Client: The target is ClpS, the ATP-dependent Clp protease adapter protein, from Cyanophyceae.

Target sequence: MSVETIEKRSTTRKHAPRYRVLLHNDDYNAMEYVVQTLITTVPRLSQPQAVSIMMEAHTNGFALVITCAQEHAEFYSETLKTHGLSSTIEPEE

Starting nanobody: QVQLVESGGGLVQPGGSLRLSCAASGFNHQYGIMNWVRQPPGKGLEWVSDIMGTGKSRTYADSVEGRFTIIRDNDKKMVYLQMTSLKTEDTAVYYCARGGPPYPTNPGGRGGLYEGQGTQVTVSS

The predicted pose of the binder on its target:
């Protein structure tokens, strides 16, 4: 372990790694449904943020929904999938 | 059967504090997400905060972040909402709710996850 790693271990964040929740493009769901599902699944997103996420996934194939603790990321991603959207999570670097 | 009983509401002045309690029974409390939602007078339900089963991961609506703290005690099957710096806009009936999004995405009655009577918080000069 480097000295930089030791310094990071001395902070409160060293024990709570964050995860990215990703939304992947699909051609099956209406844009309004995607936006509504994002807002209801991740309540801290605003409607403009949810629209931007939906548009980015459509344009680029995927979009970042939120970065959060692993437990919440798993919950959000599973909830999006239960509602018919395509989602994955990955560790934040 | 699932039971959620809210308490701790009352009348307070702006800037005041209250601690809401939710007694939960009839489900495996330690593994489920728990929420606080509120209904301001004449308005729909508004999500306030949630806490994951371990109690280590919490999120808040922007309007309450920094003022409210959600806490759970899985041994006592309790969820709390510690409210400080209360504003008149915080006036509402507060409900605790288990699992899932609190908003109806299915109008057939499965969207709401609150099952208690709620507790009234009134913030008034």
């Amino acid at each position: 372990m480097s000295v930089e790693t030791i310094e990071k271990r001395s902070t409160t964040r060293k024990h709570a790694p964050r995860y990215r929740v990703l939304l992947h493009n699909d051609d099956y769901n209406a844009m309004e449904y995607v936006v509504q599902t994002l807002i209801t699944t991740v309540p801290r997103l605003s409607q403009p943020q949810a629209v931007s996420i939906m548009m980015e996934a459509h344009t680029n194939g995927f979009a970042l929904v939120i970065t959060c603790a692993q437990e919440h990321a798993e919950f959000y991603s599973e909830t999006l999938k239960t509602h018919g959207l395509s989602s994955t999570i990955e560790p934040e670097e | 059967q699932v039971q959620l009983v809210e308490s701790g509401g009352g009348l307070v002045q702006p800037g005041g504090s209250l601690r809401l309690s939710c007694a939960a029974s009839g489900f495996n409390h330690q593994y489920g997400i728990m929420n606080w939602v509120r209904q301001p007078p004449g308005k729909g339900l508004e999500w306030v905060s949630d806490i994951m089963g371990t109690g280590k991961s919490r999120t808040y609506a922007d309007s309450v972040e920094g003022r409210f703290t959600i806490i759970r005690d899985n041994d006592k099957k309790m969820v709390y909402l510690q409210m400080t710096s209360l504003k008149t806009e915080d006036t509402a009936v507060y409900y605790c709710a288990r699992g899932g999004p609190p908003y109806p995405t299915n109008p057939g009655g499965r969207g709401g996850l609150y099952e208690g009577q709620g507790t009234q918080v009134t913030v008034s000069s």

Consultant: The structures and effects discussed here are a model's predictions, and none has been verified by measurement.

Client: For the first round, describe the predicted binding consequence of T105A in the binder.

Consultant: Decline. The mutation trims a CDR3 threonine to alanine. Neither version docks convincingly, so contacts cannot explain the result. The starting design remains the template, meaning the best design so far. Residue numbers simply run in order along each chain.

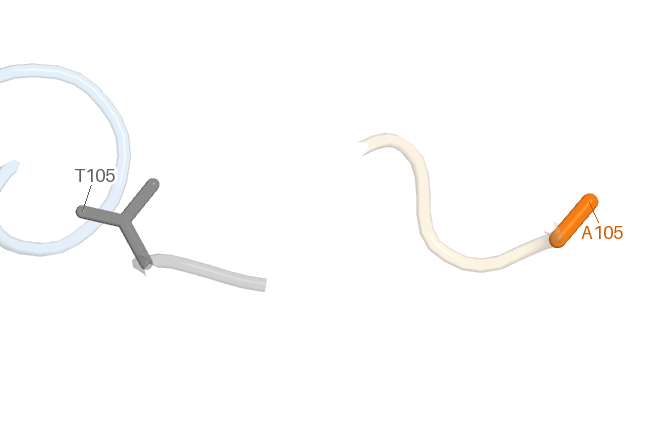
T105A, with the old binder laid onto the new pose, the old side chain gray and the new orange; target residues, blue in close-ups, are too distant to appear. These views use one predicted model apiece and draw its polar contacts as dashes; the discussion ignores those that don't recur across predictions.

Client: What happens to predicted affinity when S57N is introduced?

Consultant: Predicted affinity falls. An amide replaces a hydroxyl in CDR2, but there is still no reliable pose to interpret. The template keeps S57.

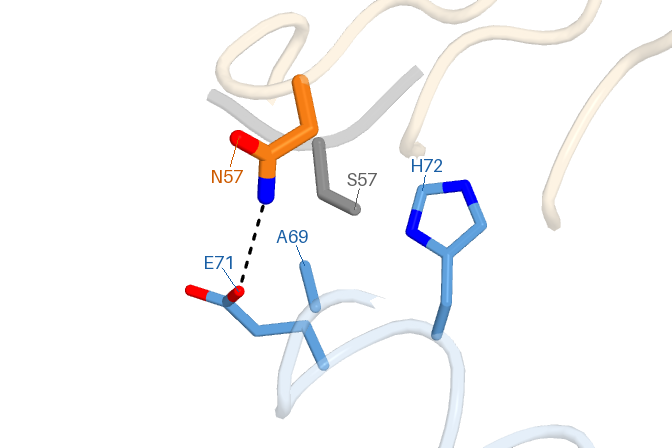
S57N beside target A69, E71 and H72.

Client: Your verdict on T54S: a help, a hindrance, or neither?

Consultant: A help, the model says. A credible pose emerges, with binder S54 hydrogen bonding to target E71 through both backbone and side chain. Serine keeps threonine's hydroxyl, and shedding the methyl may let it approach the glutamate. This becomes the template.

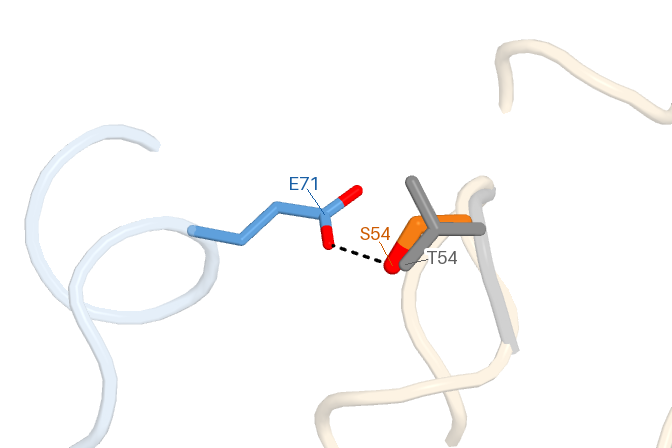
T54S beside target E71.

Client: Is S57G/Y103L expected to bind less well than the template?

Consultant: Yes, far weaker binding is predicted. In the template, binder S57 hydrogen bonds to and rests against target H72, while binder Y103 lies against target P43. The variant has no dependable pose. Losing either the serine hydroxyl or the aromatic ring could be responsible.

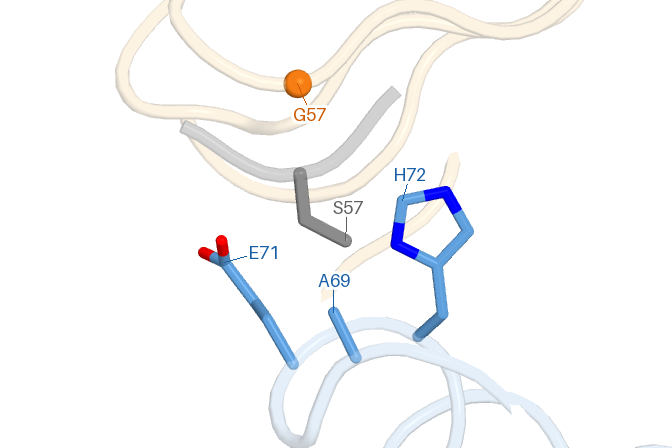
S57G with target A69, E71 and H72.

Client: What is the predicted effect of I33V/S54N on binding?

Consultant: Decline, and a steep one. Binder I33 meets target F75 and binder S54 bonds to target E71, but the variant no longer docks clearly. Valine may fall short of the ring, or asparagine may misplace the hydrogen bonds.

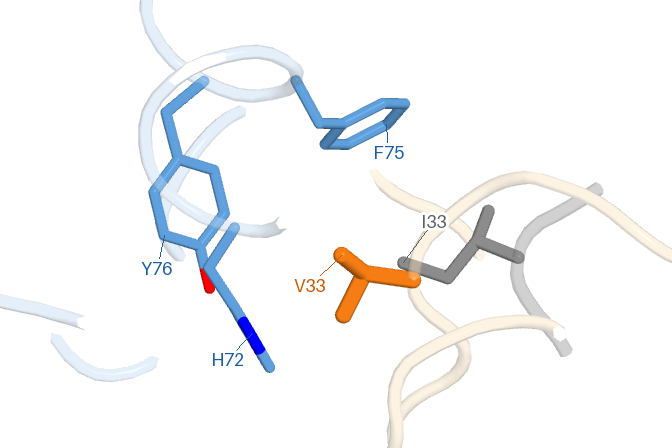
I33V with target H72, F75 and Y76.

Client: How does modelled affinity respond to D50Y/P102H?

Consultant: Computed affinity drops sharply. Beforehand, binder D50 hydrogen bonds to target H72 and binder P102 sits against target T40; afterward, the pose is uncertain. Both mutations add bulky aromatic rings, and either might crowd the interface.

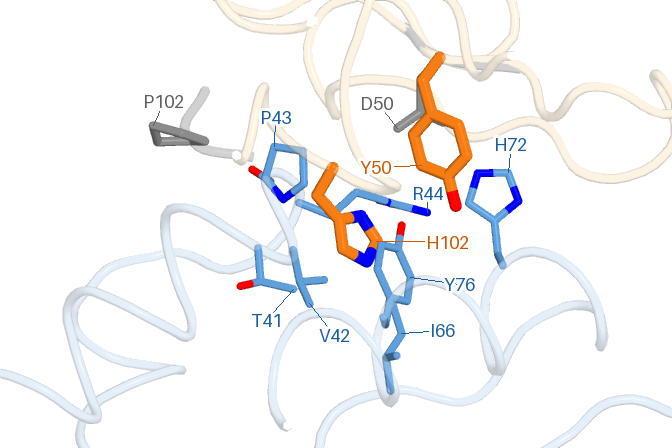
D50Y/P102H laid onto the earlier pose, with target residues including T41, P43, H72 and Y76.

Client: Is M52S a help, a hindrance, or neither?

Consultant: A predicted help, and the new template. Binder M52 lies across target E71, H72 and F75, whereas serine touches only E71 and hydrogen bonds to it. The pose shifts: binder I33 gains target H72 and Y76, and binder N35 reaches target P43, while binder S57 and T59 lose their hold on H72. The shorter side chain plausibly lets the surfaces settle into a better fit.

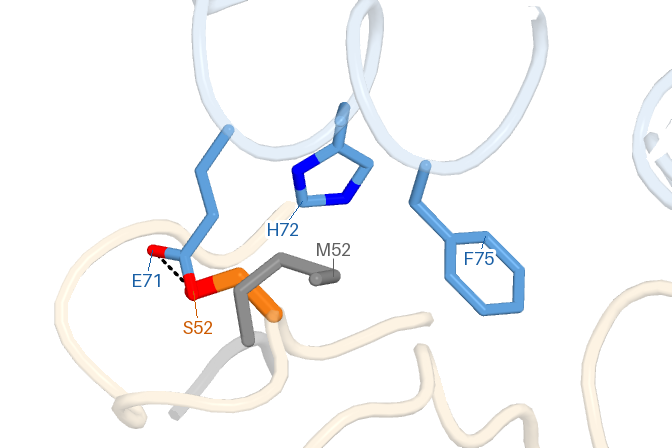
M52S with target E71, H72 and F75.

Client: Is weaker binding predicted for I33L/P101S?

Consultant: Yes, much weaker binding is expected. Binder I33 nestles among target H72, F75 and Y76, and the backbone of binder P101 hydrogen bonds to target H83. The variant cannot be placed reliably. Leucine's different branching may suit that aromatic cluster poorly, though this round cannot separate the mutations.

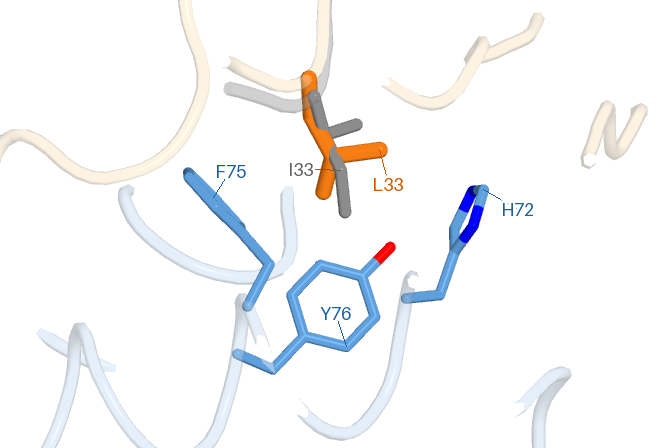
I33L with target H72, F75 and Y76.

Client: Give me a verdict on the modelled binding consequence of Y31F.

Consultant: None. Binder Y31 only grazes target F75, and phenylalanine makes no lasting contact, so the hydroxyl seems to matter little. With the two about level, the template keeps Y31.

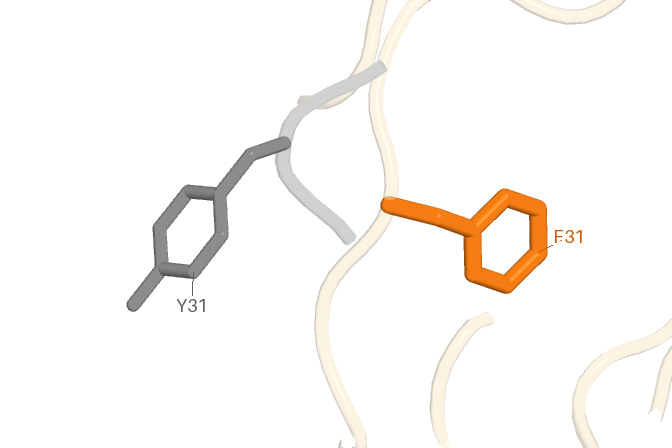
Y31F, with no target residue near enough to draw.

Client: What becomes of computed affinity with G32F/S57H?

Consultant: It is predicted to plunge. Binder G32 brushes target F75, and binder S57 now only skims target A69 and H72. With rings at both positions, no clear pose remains. Light contact need not mean there is room to grow.

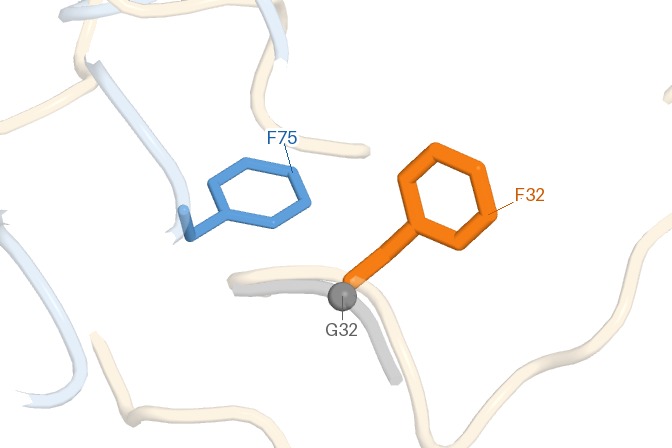
G32F laid onto the earlier pose, beside target F75.

Client: What is your verdict on P101S/P107L?

Consultant: A help to predicted binding, and both carry forward. Binder residue 101 trades its backbone bond to target H83 for glancing contacts with target T40 and H83, while binder P104 comes to rest on T40. Binder residue 107 has no stable target contact either way. Removing prolines may relax CDR3, but the contacts do not clearly explain the gain. Since P101S is tolerated here, I33L looks the likelier culprit earlier.

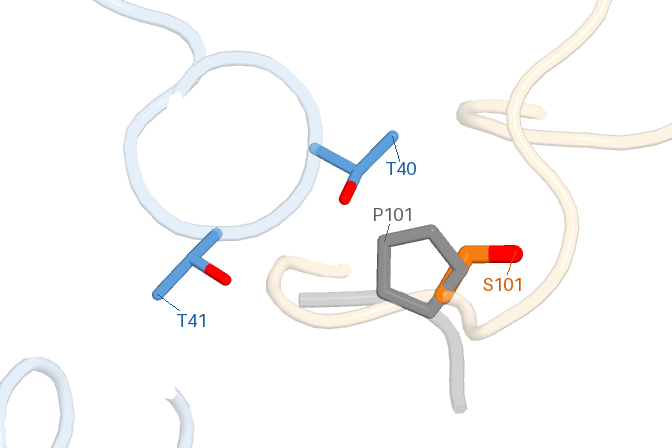
P101S with target T40 and T41.

Client: Would D50N be expected to weaken binding?

Consultant: Yes, a large loss is predicted. Binder D50 hydrogen bonds to target H72, and with asparagine the docking becomes unreliable. The side chains are nearly the same size, which suggests that aspartate's charge, or its pair of acceptor oxygens, matters. Tyrosine, tried earlier, also lacks both.

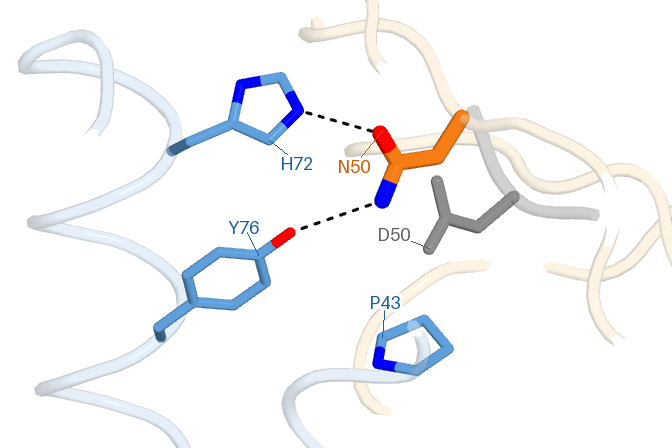
D50N with target P43, H72 and Y76.

Client: Sum up the predicted binding effect of G53P/T105Y.

Consultant: Improvement, so the template takes both. Binder residue 53 exchanges a backbone hydrogen bond to target E71 for packing against it. Binder Y105 reaches target P43, where threonine has no steady contact, although binder P104 leaves target T40. Proline may stiffen CDR2, and aromatic rings stack well on prolines, but neither mutation can claim the credit alone.

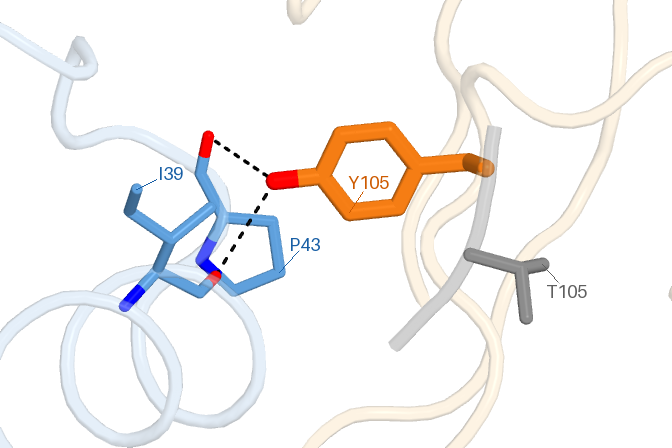
T105Y, with the old binder laid onto the new pose, near target I39 and P43.

Client: What happens to predicted affinity with S52A/G100S?

Consultant: Modelled affinity rises, making this the template. Binder A52 loses serine's hydrogen bond to target E71 but still touches it. Binder S100 keeps glycine's backbone-to-backbone bond with target T40 and adds a side-chain bond and packing there. The pose shifts, so binder D50 also bonds to target Y76 and binder S57 regains its bond to target H72. Either mutation could drive the gain, but smallness seems to matter more than a hydroxyl at position 52.

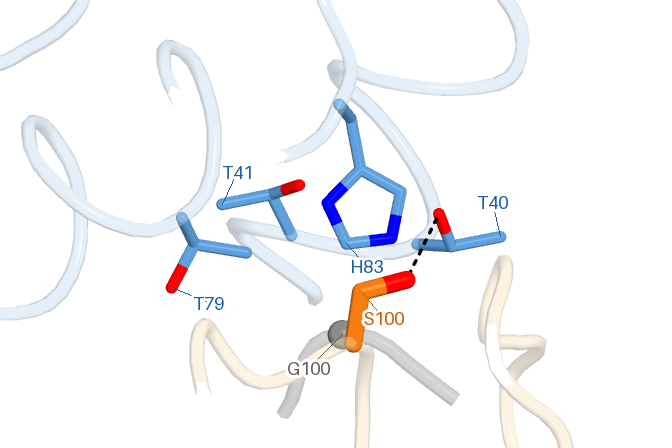
G100S with target T40, T41, T79 and H83.

Client: Does A52R help, hinder, or do neither?

Consultant: It severely hinders predicted binding. Binder A52 fits against target E71, while the arginine variant finds no convincing pose. A salt bridge to the glutamate might look attractive, but there is probably too little room for so long a side chain.

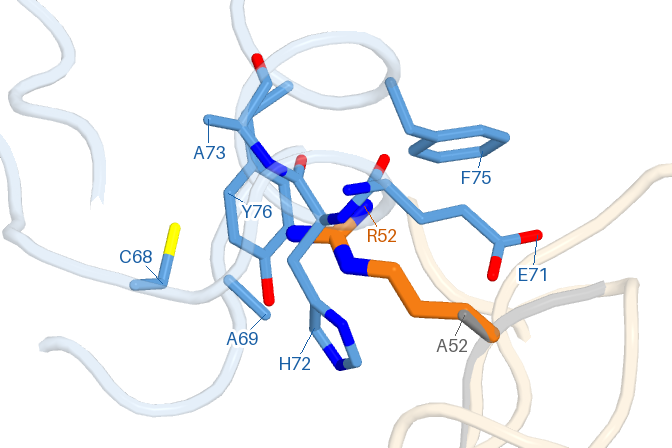
A52R laid onto the earlier pose, with target residues including E71, H72, F75 and Y76.

Client: Is G99Q predicted to bind less well than the template?

Consultant: Yes, far weaker binding is expected. Binder G99 scarcely meets target T40, whereas glutamine bonds to the backbone of target T41 and presses against target P43 and F75. Binder S100 also gains a bond to the T40 backbone, and binder Y103 reaches F75. These added contacts do not explain the decline; loop strain or the cost of burying an amide might.

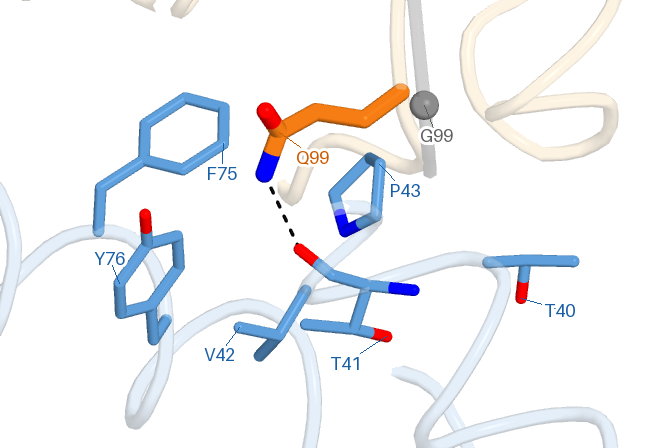
G99Q with target residues including T40, T41, P43 and F75.

Client: Which design comes out best overall?

Consultant: The template formed by S52A/G100S, which is predicted to bind far better than the start and has a confidently modelled interface. Altogether it carries M52A/G53P/T54S/G100S/P101S/T105Y/P107L.

Final sequence: QVQLVESGGGLVQPGGSLRLSCAASGFNHQYGIMNWVRQPPGKGLEWVSDIAPSGKSRTYADSVEGRFTIIRDNDKKMVYLQMTSLKTEDTAVYYCARGSSPYPYNLGGRGGLYEGQGTQVTVSS

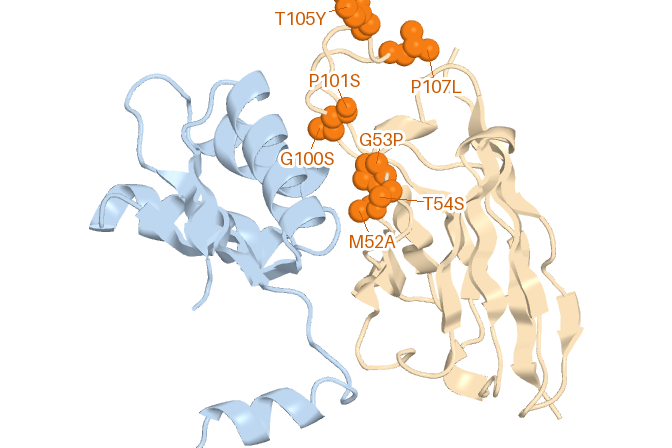
The whole final complex, with the target pale blue, the binder pale orange and side chains that differ from the start as orange spheres.

Client: So what does this target want from a binder?

Consultant: The predictions favor compact residues around target E71: binder A52 and P53 for packing, and S54 for hydrogen bonds. On the same helix, they favor hydrophobic binder I33 against target H72, F75 and Y76, the carboxylate of binder D50 bonding to H72 and Y76, and the hydroxyl of binder S57 bonding to H72. Binder P102 lays its ring against target F75, E78 and T79.

On the neighboring patch, they favor small, polar binder S100 at target T40. Binder N35, W47 and L113 pack around target P43, with W47 also meeting target R44, though no round tests those three.

They disfavor arginine at binder position 52, glutamine at 99 and losing the carboxylate at 50. Paired mutations also counsel caution about reshaping I33 or adding aromatic rings at 32, 57 and 102. Overall, the predictions reward a close fit more than extra contacts for their own sake.